Designing a minibinder for a Roadblock/LAMTOR2 domain

The target is a Roadblock/LAMTOR2 domain-containing protein from Actinomycetes, and the sequence used here may be just one domain of it.

Target sequence: MAQNPILTELRSLRDQVTGVMETAVATVDGLLVVADTDGARPEVLSALAAATLGLGKRTGAEVGMGDLREVVIRCRGGYVIVYAVGRMGLLAVLADEGLDVPRLHVESRPTVERLDALLTQGSLN

The site runs along a helix, from about E43 to E62, and spreads onto the neighbouring strands and loops. Its middle is largely hydrophobic, with charged residues around the rim. The binder, a 93-residue miniprotein, meets it mainly through its first and fourth helices.

Starting design: MSKEERKKERKEFLYSLIGYQVEKLIELAKDEKVRKEAIEFIEAVKKGESAEKLIEILKKIYEKLEDEGDSDMARDARNIIRAIQLLDEEDNN

Folding the sequences together gives this model.
């Protein structure tokens, strides 16, 4: 049984939100911390999520609407959603077309807050 | 859907995301030289060029972004390069 509290959060999110296929927590530099996936290479998602967030932050800064919270990319076949987690982290969600978007919005805020706390705790230790 | 079909769909989807990200680089780049190579990248994707060729073009973009001091966008380019490398390596796993 894995005892990683970050992985526990990721598994809980997948259990609560229909359509979530793969999740990863990574640094803004694209370095994987933990992933919840069915054996795909999560390092790909972590790298692409970091680029997504970085480009989104650049866009948000140019429009002057404050700090970026998330980027949602909706495609014909599904979603990539990337949440800022504190200053240095991110939560990436790869989802299929059946994603329960309202449920994700409800669950993501407390999940991001708990992840931020966990990443900050790990960094300070 | 089979595991192989799911893996193929994921790979195709992630390559589509890579294309989108490079298009955003074009939109956000302030240096005309970076925009030229980013457009070259998009054309190479449309032609079905190899991962090696795509990485070659992105390394030029990375180097120009570093030379211009745009370390945030250089980091984004590096992460896209790493994603392509990892996707290309999946046949070994």
């Amino acid at each position: 049984m894995a005892q990683n509290p970050i992985l526990t959060e990721l598994r809980s999110l997948r259990d609560q939100v229909t359509g979530v296929m793969e999740t990863a927590v990574a640094t803004v530099d694209g370095l994987l911390v933990v992933a919840d996936t069915d054996g795909a290479r999560p390092e790909v998602l972590s790298a692409l999520a970091a680029a997504t967030l970085g480009l989104g932050k650049r866009t948000g800064a140019e429009v002057g609407m404050g700090d970026l919270r998330e980027v949602v990319i909706r495609c014909r076949g599904g979603y990539v959603i990337v949440y800022a987690v504190g200053r240095m982290g991110l939560l990436a969600v790869l989802a299929d077309e059946g994603l329960d978007v309202p449920r994700l919005h409800v669950e993501s805020r407390p999940t991001v807050e708990r992840l931020d706390a966990l990443l900050t705790q790990g960094s300070l230790n | 859907m089979s595991k192989e079909e799911r893996k193929k769909e994921r790979k195709e989807f992630l390559y589509s995301l890579i294309g989108y990200q490079v298009e955003k680089l074009i939109e956000l780049a302030k240096d005309e030289k970076v925009r030229k190579e980013a457009i070259e990248f998009i054309e190479a994707v449309k032609k079905g060029e190899s991962a090696e060729k795509l990485i070659e073009i992105l390394k030029k973009i990375y180097e120009k972004l570093e030379d211009e001091g745009d370390s945030d966008m250089a980091r984004d380019a590096r992460n896209i390069i790493r994603a392509i490398q990892l996707l290309d390596e999946e046949d070994n796993n």

All structures and binding effects described here come from computation, and none has been measured. Each trial mutates the incumbent, the best design so far, and is compared with it. Mutations always refer to the binder.

Trial 1. L87K has a strongly negative predicted effect. Binder L87, on the fourth helix, rests against target V44, and with lysine there the model cannot place the binder reliably. A charged group is probably a poor substitute for leucine against this hydrophobic side chain. The starting design stays the incumbent.

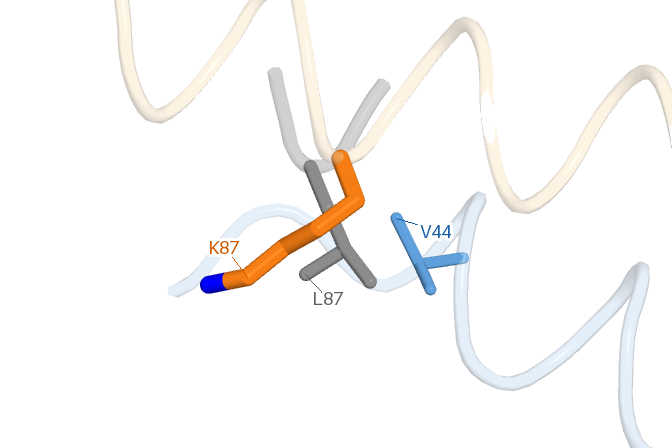
L87K beside target V44, with the old side chain in gray, the new one in orange and target residues in blue. In every panel, a dashed line is a polar contact in that particular model; the text goes by what most predictions agree on, which may be fewer bonds.

Trial 2. For D76L, the predicted effect is strongly negative. Binder D76, also on the fourth helix, lies over target A51, G54 and L55. That surface looks hospitable to leucine, yet the variant has no dependable docking. The helices may approach too closely here for leucine's shape, though there are no new contacts to test that idea.

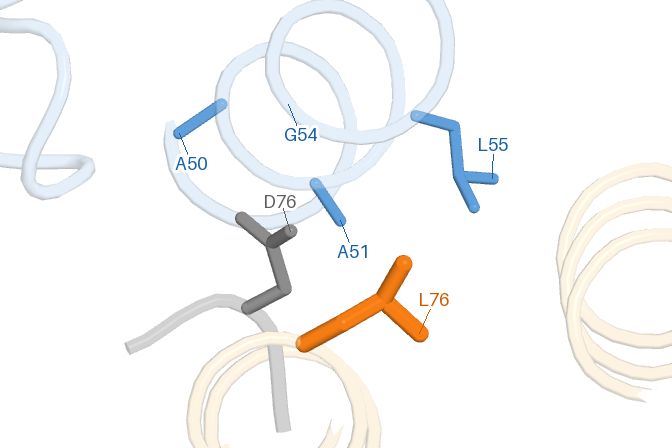
D76L with target A50, A51, G54 and L55.

Trial 3. R10I gives a negative predicted effect. On the first helix, binder R10 forms a salt bridge with target E22, hydrogen-bonds to the R41 backbone and touches A40 and L94. Isoleucine stays in contact with E22, A40 and L94 and adds G39, but can make neither polar bond. Binder N79 also loses its hydrogen bond to the target D29 backbone. The extra nonpolar contact apparently does not repay these losses, and R10 stays.

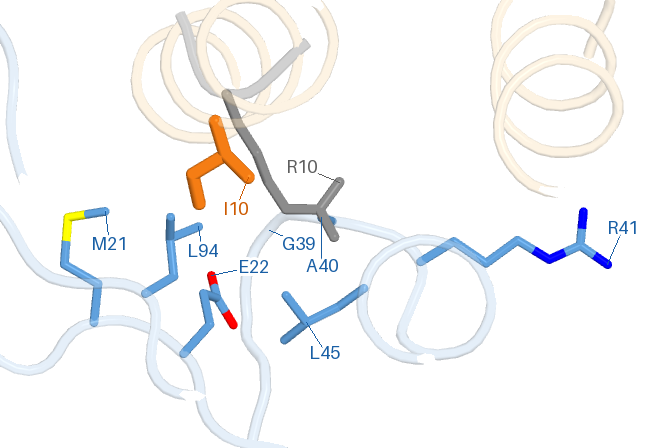
R10I among target E22, G39, A40, R41 and L94.

Trial 4. The predicted effect of D76I+N93Y is neutral. Binder I76 covers the same target residues as the aspartate, A51, G54 and L55, while the binder's C-terminal residue goes from grazing target R41 to having no lasting contact. Unless N93Y is compensating, the charge at 76 seems dispensable, and leucine's trouble may be one of shape. Neither mutation is kept.

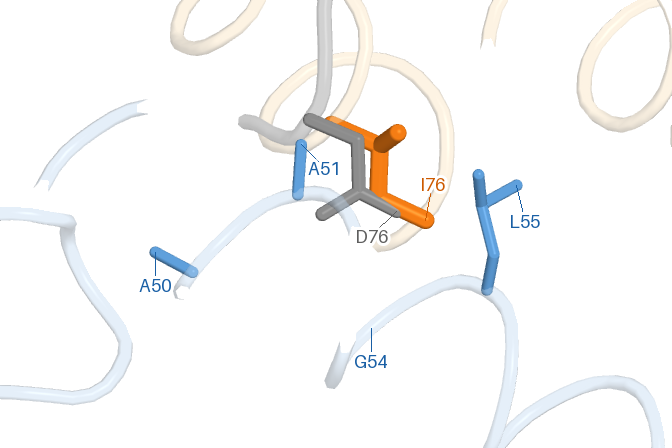
D76I against target A50, A51, G54 and L55.

Trial 5. With R10K+L14K, the predicted effect is strongly negative. The incumbent pairs R10 with target E22 and sets L14, a turn further along, against target L48; the variant's placement is too uncertain to read contacts from. Lysine preserves the charge at 10 but introduces one beside a hydrophobic patch at 14. That makes L14K the likelier culprit, though the two are not separated.

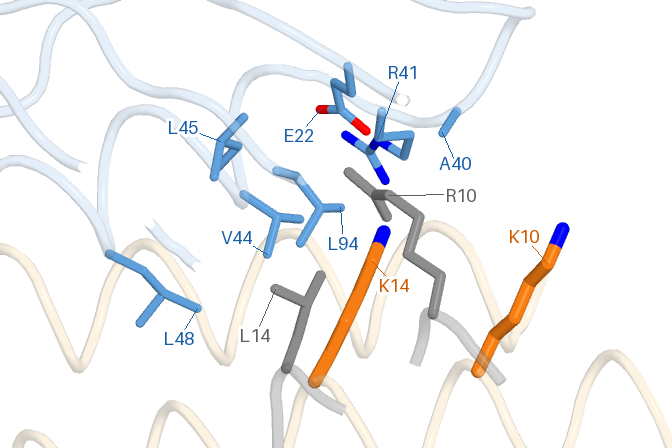
R10K+L14K laid onto the earlier design's pose, near target E22, R41, V44, L48 and L94.

Trial 6. L86A+N93H is strongly negative in its predicted effect. Binder L86 leans on target E43 and V44, whereas N93 only brushes R41, and the variant yields no trustworthy complex. Trimming leucine to alanine plausibly removes useful cover from V44, but the histidine may contribute too.

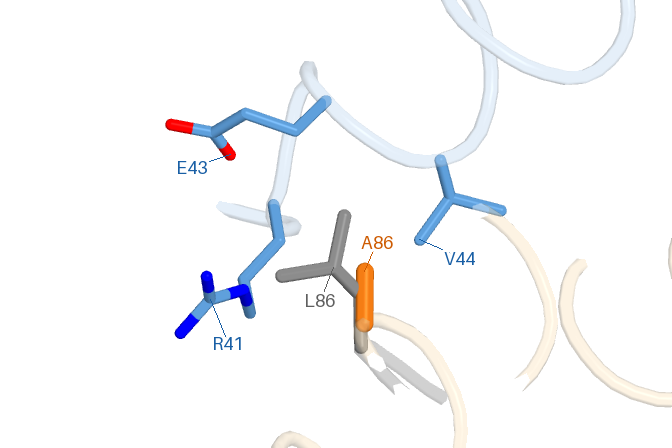
L86A with target R41, E43 and V44.

Trial 7. The predicted effect of K3A+L14I is negative. Binder position 3 stays clear of the target either way. I14 keeps the contact with target L48 and adds V44, but binder R10 slips away from target A40 and L94, and binder N79 loses its bond to the D29 backbone. The branched isoleucine may seat the helix differently, although the contacts give no clear explanation. The starting design remains the incumbent.

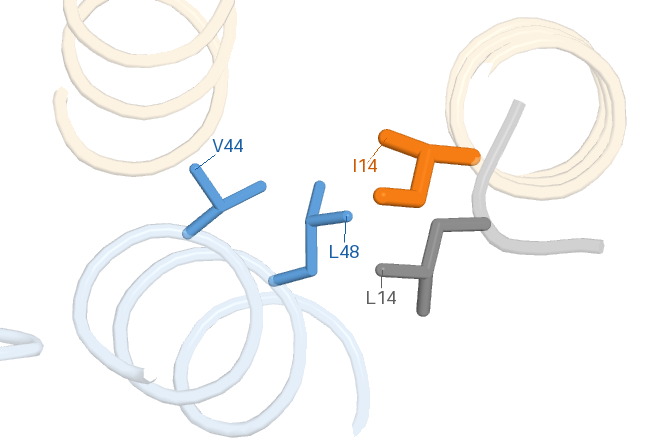
L14I next to target V44 and L48.

Trial 8. L14Y produces a positive predicted effect and becomes the incumbent. Where leucine touches only target L48, tyrosine spans V44 and L48. Binder R10 gives up target L94 and the R41 backbone bond while keeping its salt bridge, and binder L17 loses target V80. Since isoleucine also reaches V44, the gain probably reflects how the broad aromatic ring fits this patch.

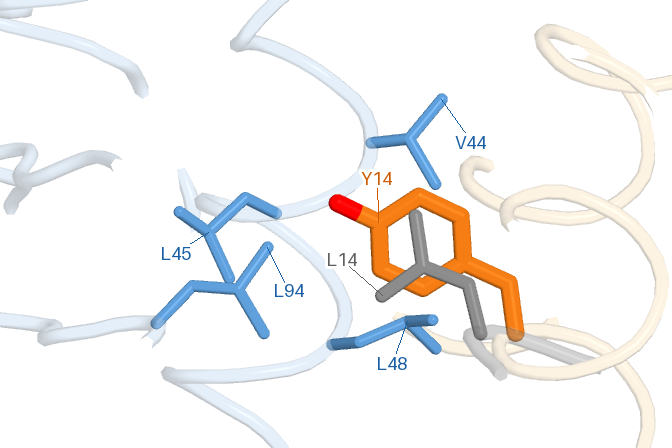
L14Y with target V44, L45, L48 and L94.

Trial 9. For L28N+D70E, the prediction is a strongly negative effect. Binder L28 lies against target L55 and R58, and binder D70, in a loop, forms a salt bridge with R58. Asparagine hardly reaches either residue, and glutamate, despite its unchanged charge, makes no stable contact. Binder D76 now pairs with R58 and leaves target G54 and L55. This end of the interface seems to need hydrophobic cover, a precisely placed acid, or both.

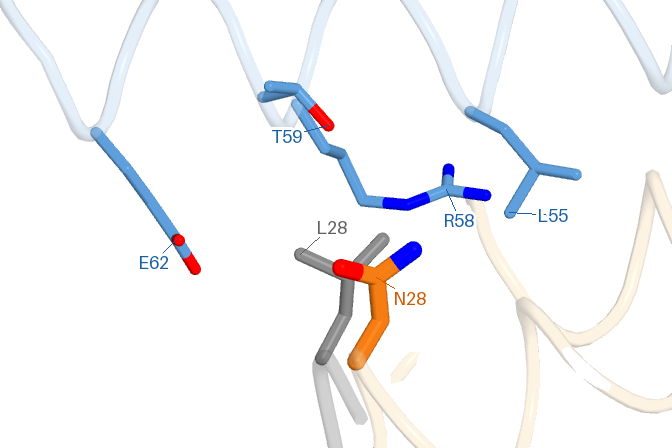
L28N near target L55, R58, T59 and E62.

Trial 10. L17Y has a negative predicted effect. In the incumbent, L17 of the first helix contacts target L48. Tyrosine keeps that, reaches target I73 and V80, and hydrogen-bonds to T52, while binder Q21 shifts from target L55 toward A51 and T52. These richer contacts do not account for the outcome; perhaps the ring crowds a space that leucine fills comfortably. L17 stays.

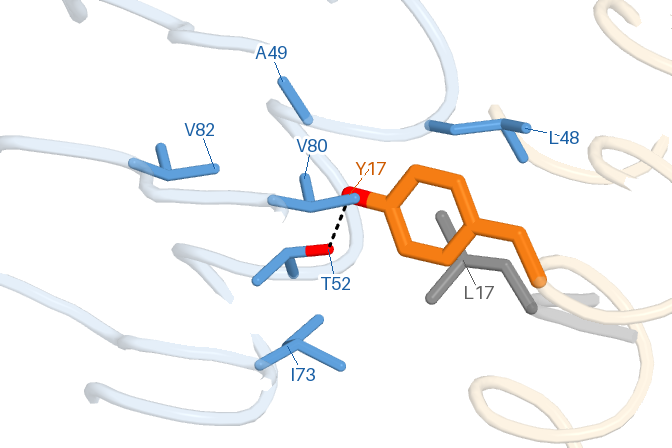
L17Y among target L48, T52, I73 and V80.

Trial 11. Y14R+R75I brings a strongly negative predicted effect, and the model no longer settles on a binding mode. The pair removes both the ring over target V44 and L48 and the fourth helix's arginine, which touches target V28 and forms a salt bridge with D29. Either loss could be responsible, though the result echoes the earlier variant with a charge at 14.

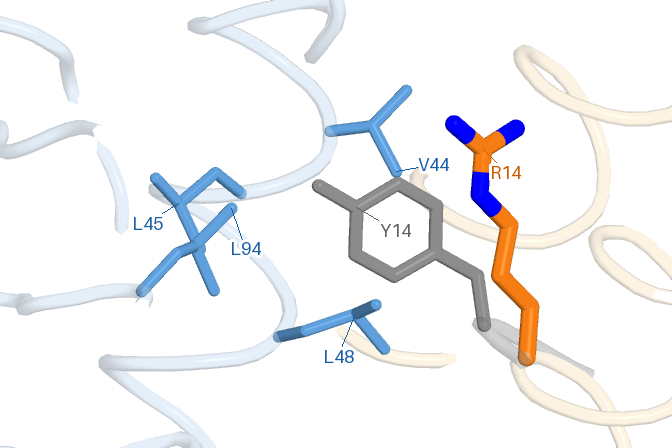
Y14R beside target V44, L45, L48 and L94.

Trial 12. The predicted effect of K24M+D76L is strongly negative. Binder K24, on the first helix, only skims target L55, while D76 sits on A51, G54 and L55 and, in this incumbent, hydrogen-bonds to the L55 backbone. Again no reliable complex emerges. D76L did the same alone on the starting design, so this says little about methionine at 24.

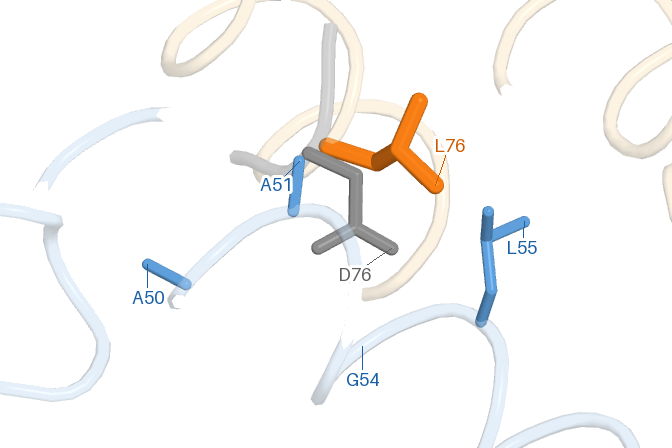
D76L over target A50, A51, G54 and L55.

Trial 13. E68L+E90L has a positive predicted effect, and both mutations pass into the new incumbent. Binder position 68, on the third helix, has no lasting target contact before or after. At the end of the fourth helix, L90 lies against target R41, as the glutamate did without forming a salt bridge. Leucine may suit the aliphatic stem of that arginine, or either change may steady the binder's helices; the contacts do not settle it.

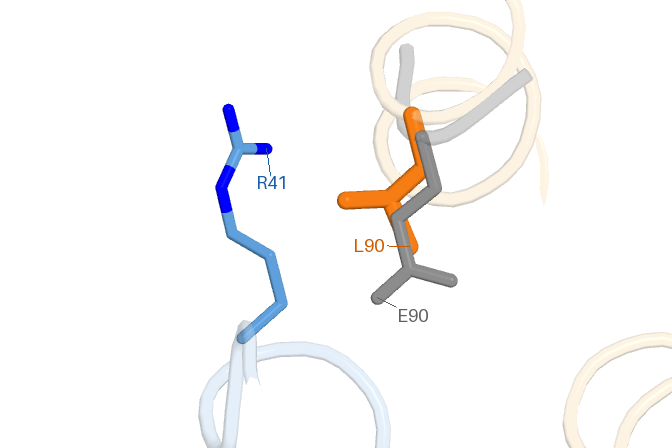
E90L alongside target R41.

Trial 14. K30P+A83L comes out with a strongly negative predicted effect. In the incumbent, loop residue K30 forms a salt bridge with target E62, and A83 of the fourth helix sits against target L48. The variant docks differently, with P30 off the target and L83 on target L31. Leucine may be too bulky where alanine fits, but proline also removes a charge and restricts the loop.

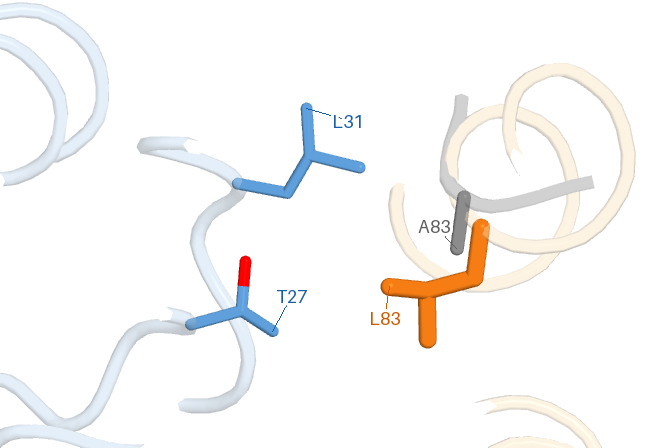
A83L near target T27 and L31, with the old binder laid onto the new pose.

Trial 15. With Y14I+Y20I, the predicted effect is strongly negative. The first helix gives up the ring covering target V44 and L48 and the one touching target I73, and the docking becomes uncertain. Smaller, branched side chains probably cover these surfaces less well, though neither mutation can be blamed alone.

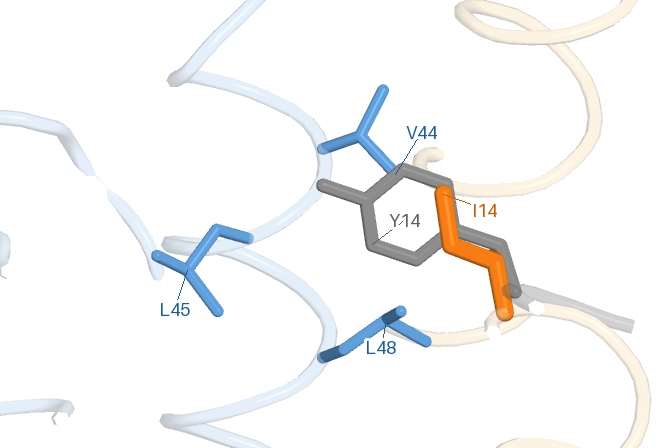
Y14I with target V44, L45 and L48.

Trial 16. M73F is neutral in its predicted effect. On the fourth helix, binder M73 lies along target R58, and phenylalanine keeps that contact while adding L55. Nearby, binder D76 loses target A51, and binder N79 moves from target A47 to A51. The position seems to accept either hydrophobic side chain, and the incumbent keeps methionine.

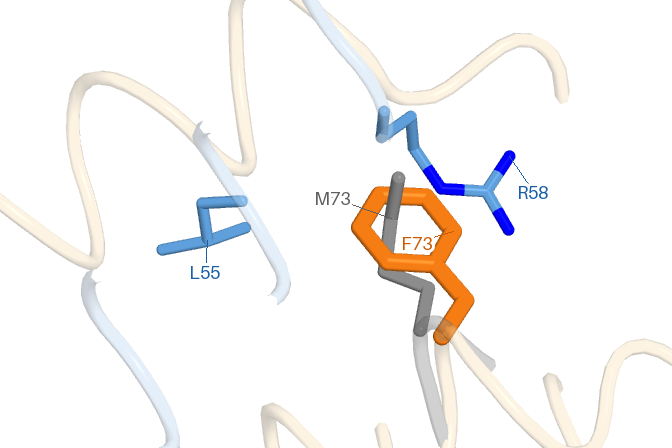
M73F against target L55 and R58.

Trial 17. The predicted effect of I18L+N79Q is strongly negative. Binder I18 and N79, on the first and fourth helices, contact target L48 and A47 respectively. The variant binds in another orientation, with L18 on target L124 and Q79 only faintly touching target L31, L32 and E43. Both mutations are conservative, which suggests that exact shape matters at one or both positions.

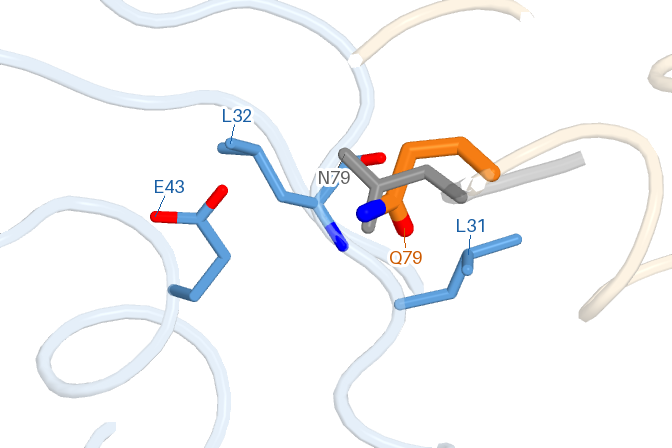
N79Q near target L31, L32 and E43, with the old binder laid onto the new pose.

Trial 18. For Q21L+K24W, the predicted effect is positive, and the variant becomes the incumbent. Binder Q21 touches target L48 and L55 and hydrogen-bonds to T52 and the L48 backbone; leucine trades those bonds for nonpolar contact with the same residues. Where K24 meets only target L55, tryptophan covers L55, G56 and V71 and hydrogen-bonds to T59. Binder Y20 loses target I73. The pair probably buries more of the hydrophobic surface between helix and strands, though the credit cannot be divided.

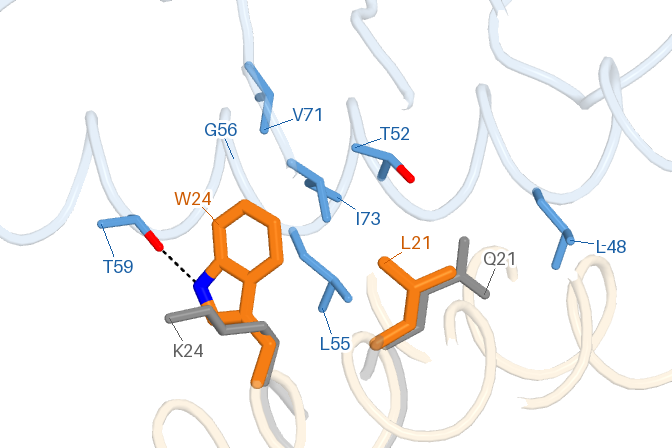
Q21L+K24W with target L48, T52, L55, G56, T59 and V71.

The best design overall carries L14Y+Q21L+K24W+E68L+E90L. Its predicted binding is far better than that of the starting design, and its interface is modelled with confidence.

Final design: MSKEERKKERKEFYYSLIGYLVEWLIELAKDEKVRKEAIEFIEAVKKGESAEKLIEILKKIYEKLEDLGDSDMARDARNIIRAIQLLDELDNN

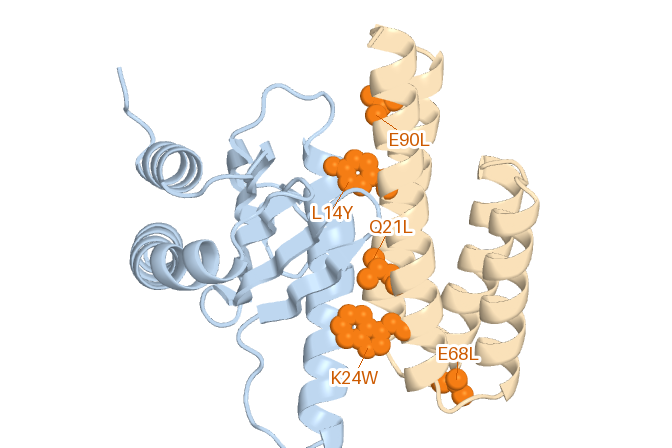
The whole final complex, with the target in pale blue, the binder in pale orange and side chains that differ from the start as orange spheres.

For this target, the predictions favor a hydrophobic stripe along the binder's first helix: tyrosine at 14 over target V44 and L48, leucine rather than tyrosine at 17, and the pair L21 and W24 around target L55. Binder F13, I18, Y20 and L28 complete the stripe, though none was tested alone. On the fourth helix they favor compact side chains at 76, 79 and 83 and leucines at 86 and 87 against target V44, with L90 beside target R41 supported only together with L68. At the rim they favor keeping binder R10 paired with target E22. The salt bridges from binder K30, D70, R75 and E89 to target E62, R58, D29 and R41 are also present, but their separate worth is unknown.

The predictions argue most directly against lysine at 87, leucine at 76, isoleucine at 10 and tyrosine at 17. Paired mutations also caution against a positive charge at 14, trimming L86 and enlarging N79 or A83. Added contacts alone do not bring a predicted gain; the shape of the side chain appears to matter as much as its hydrophobicity.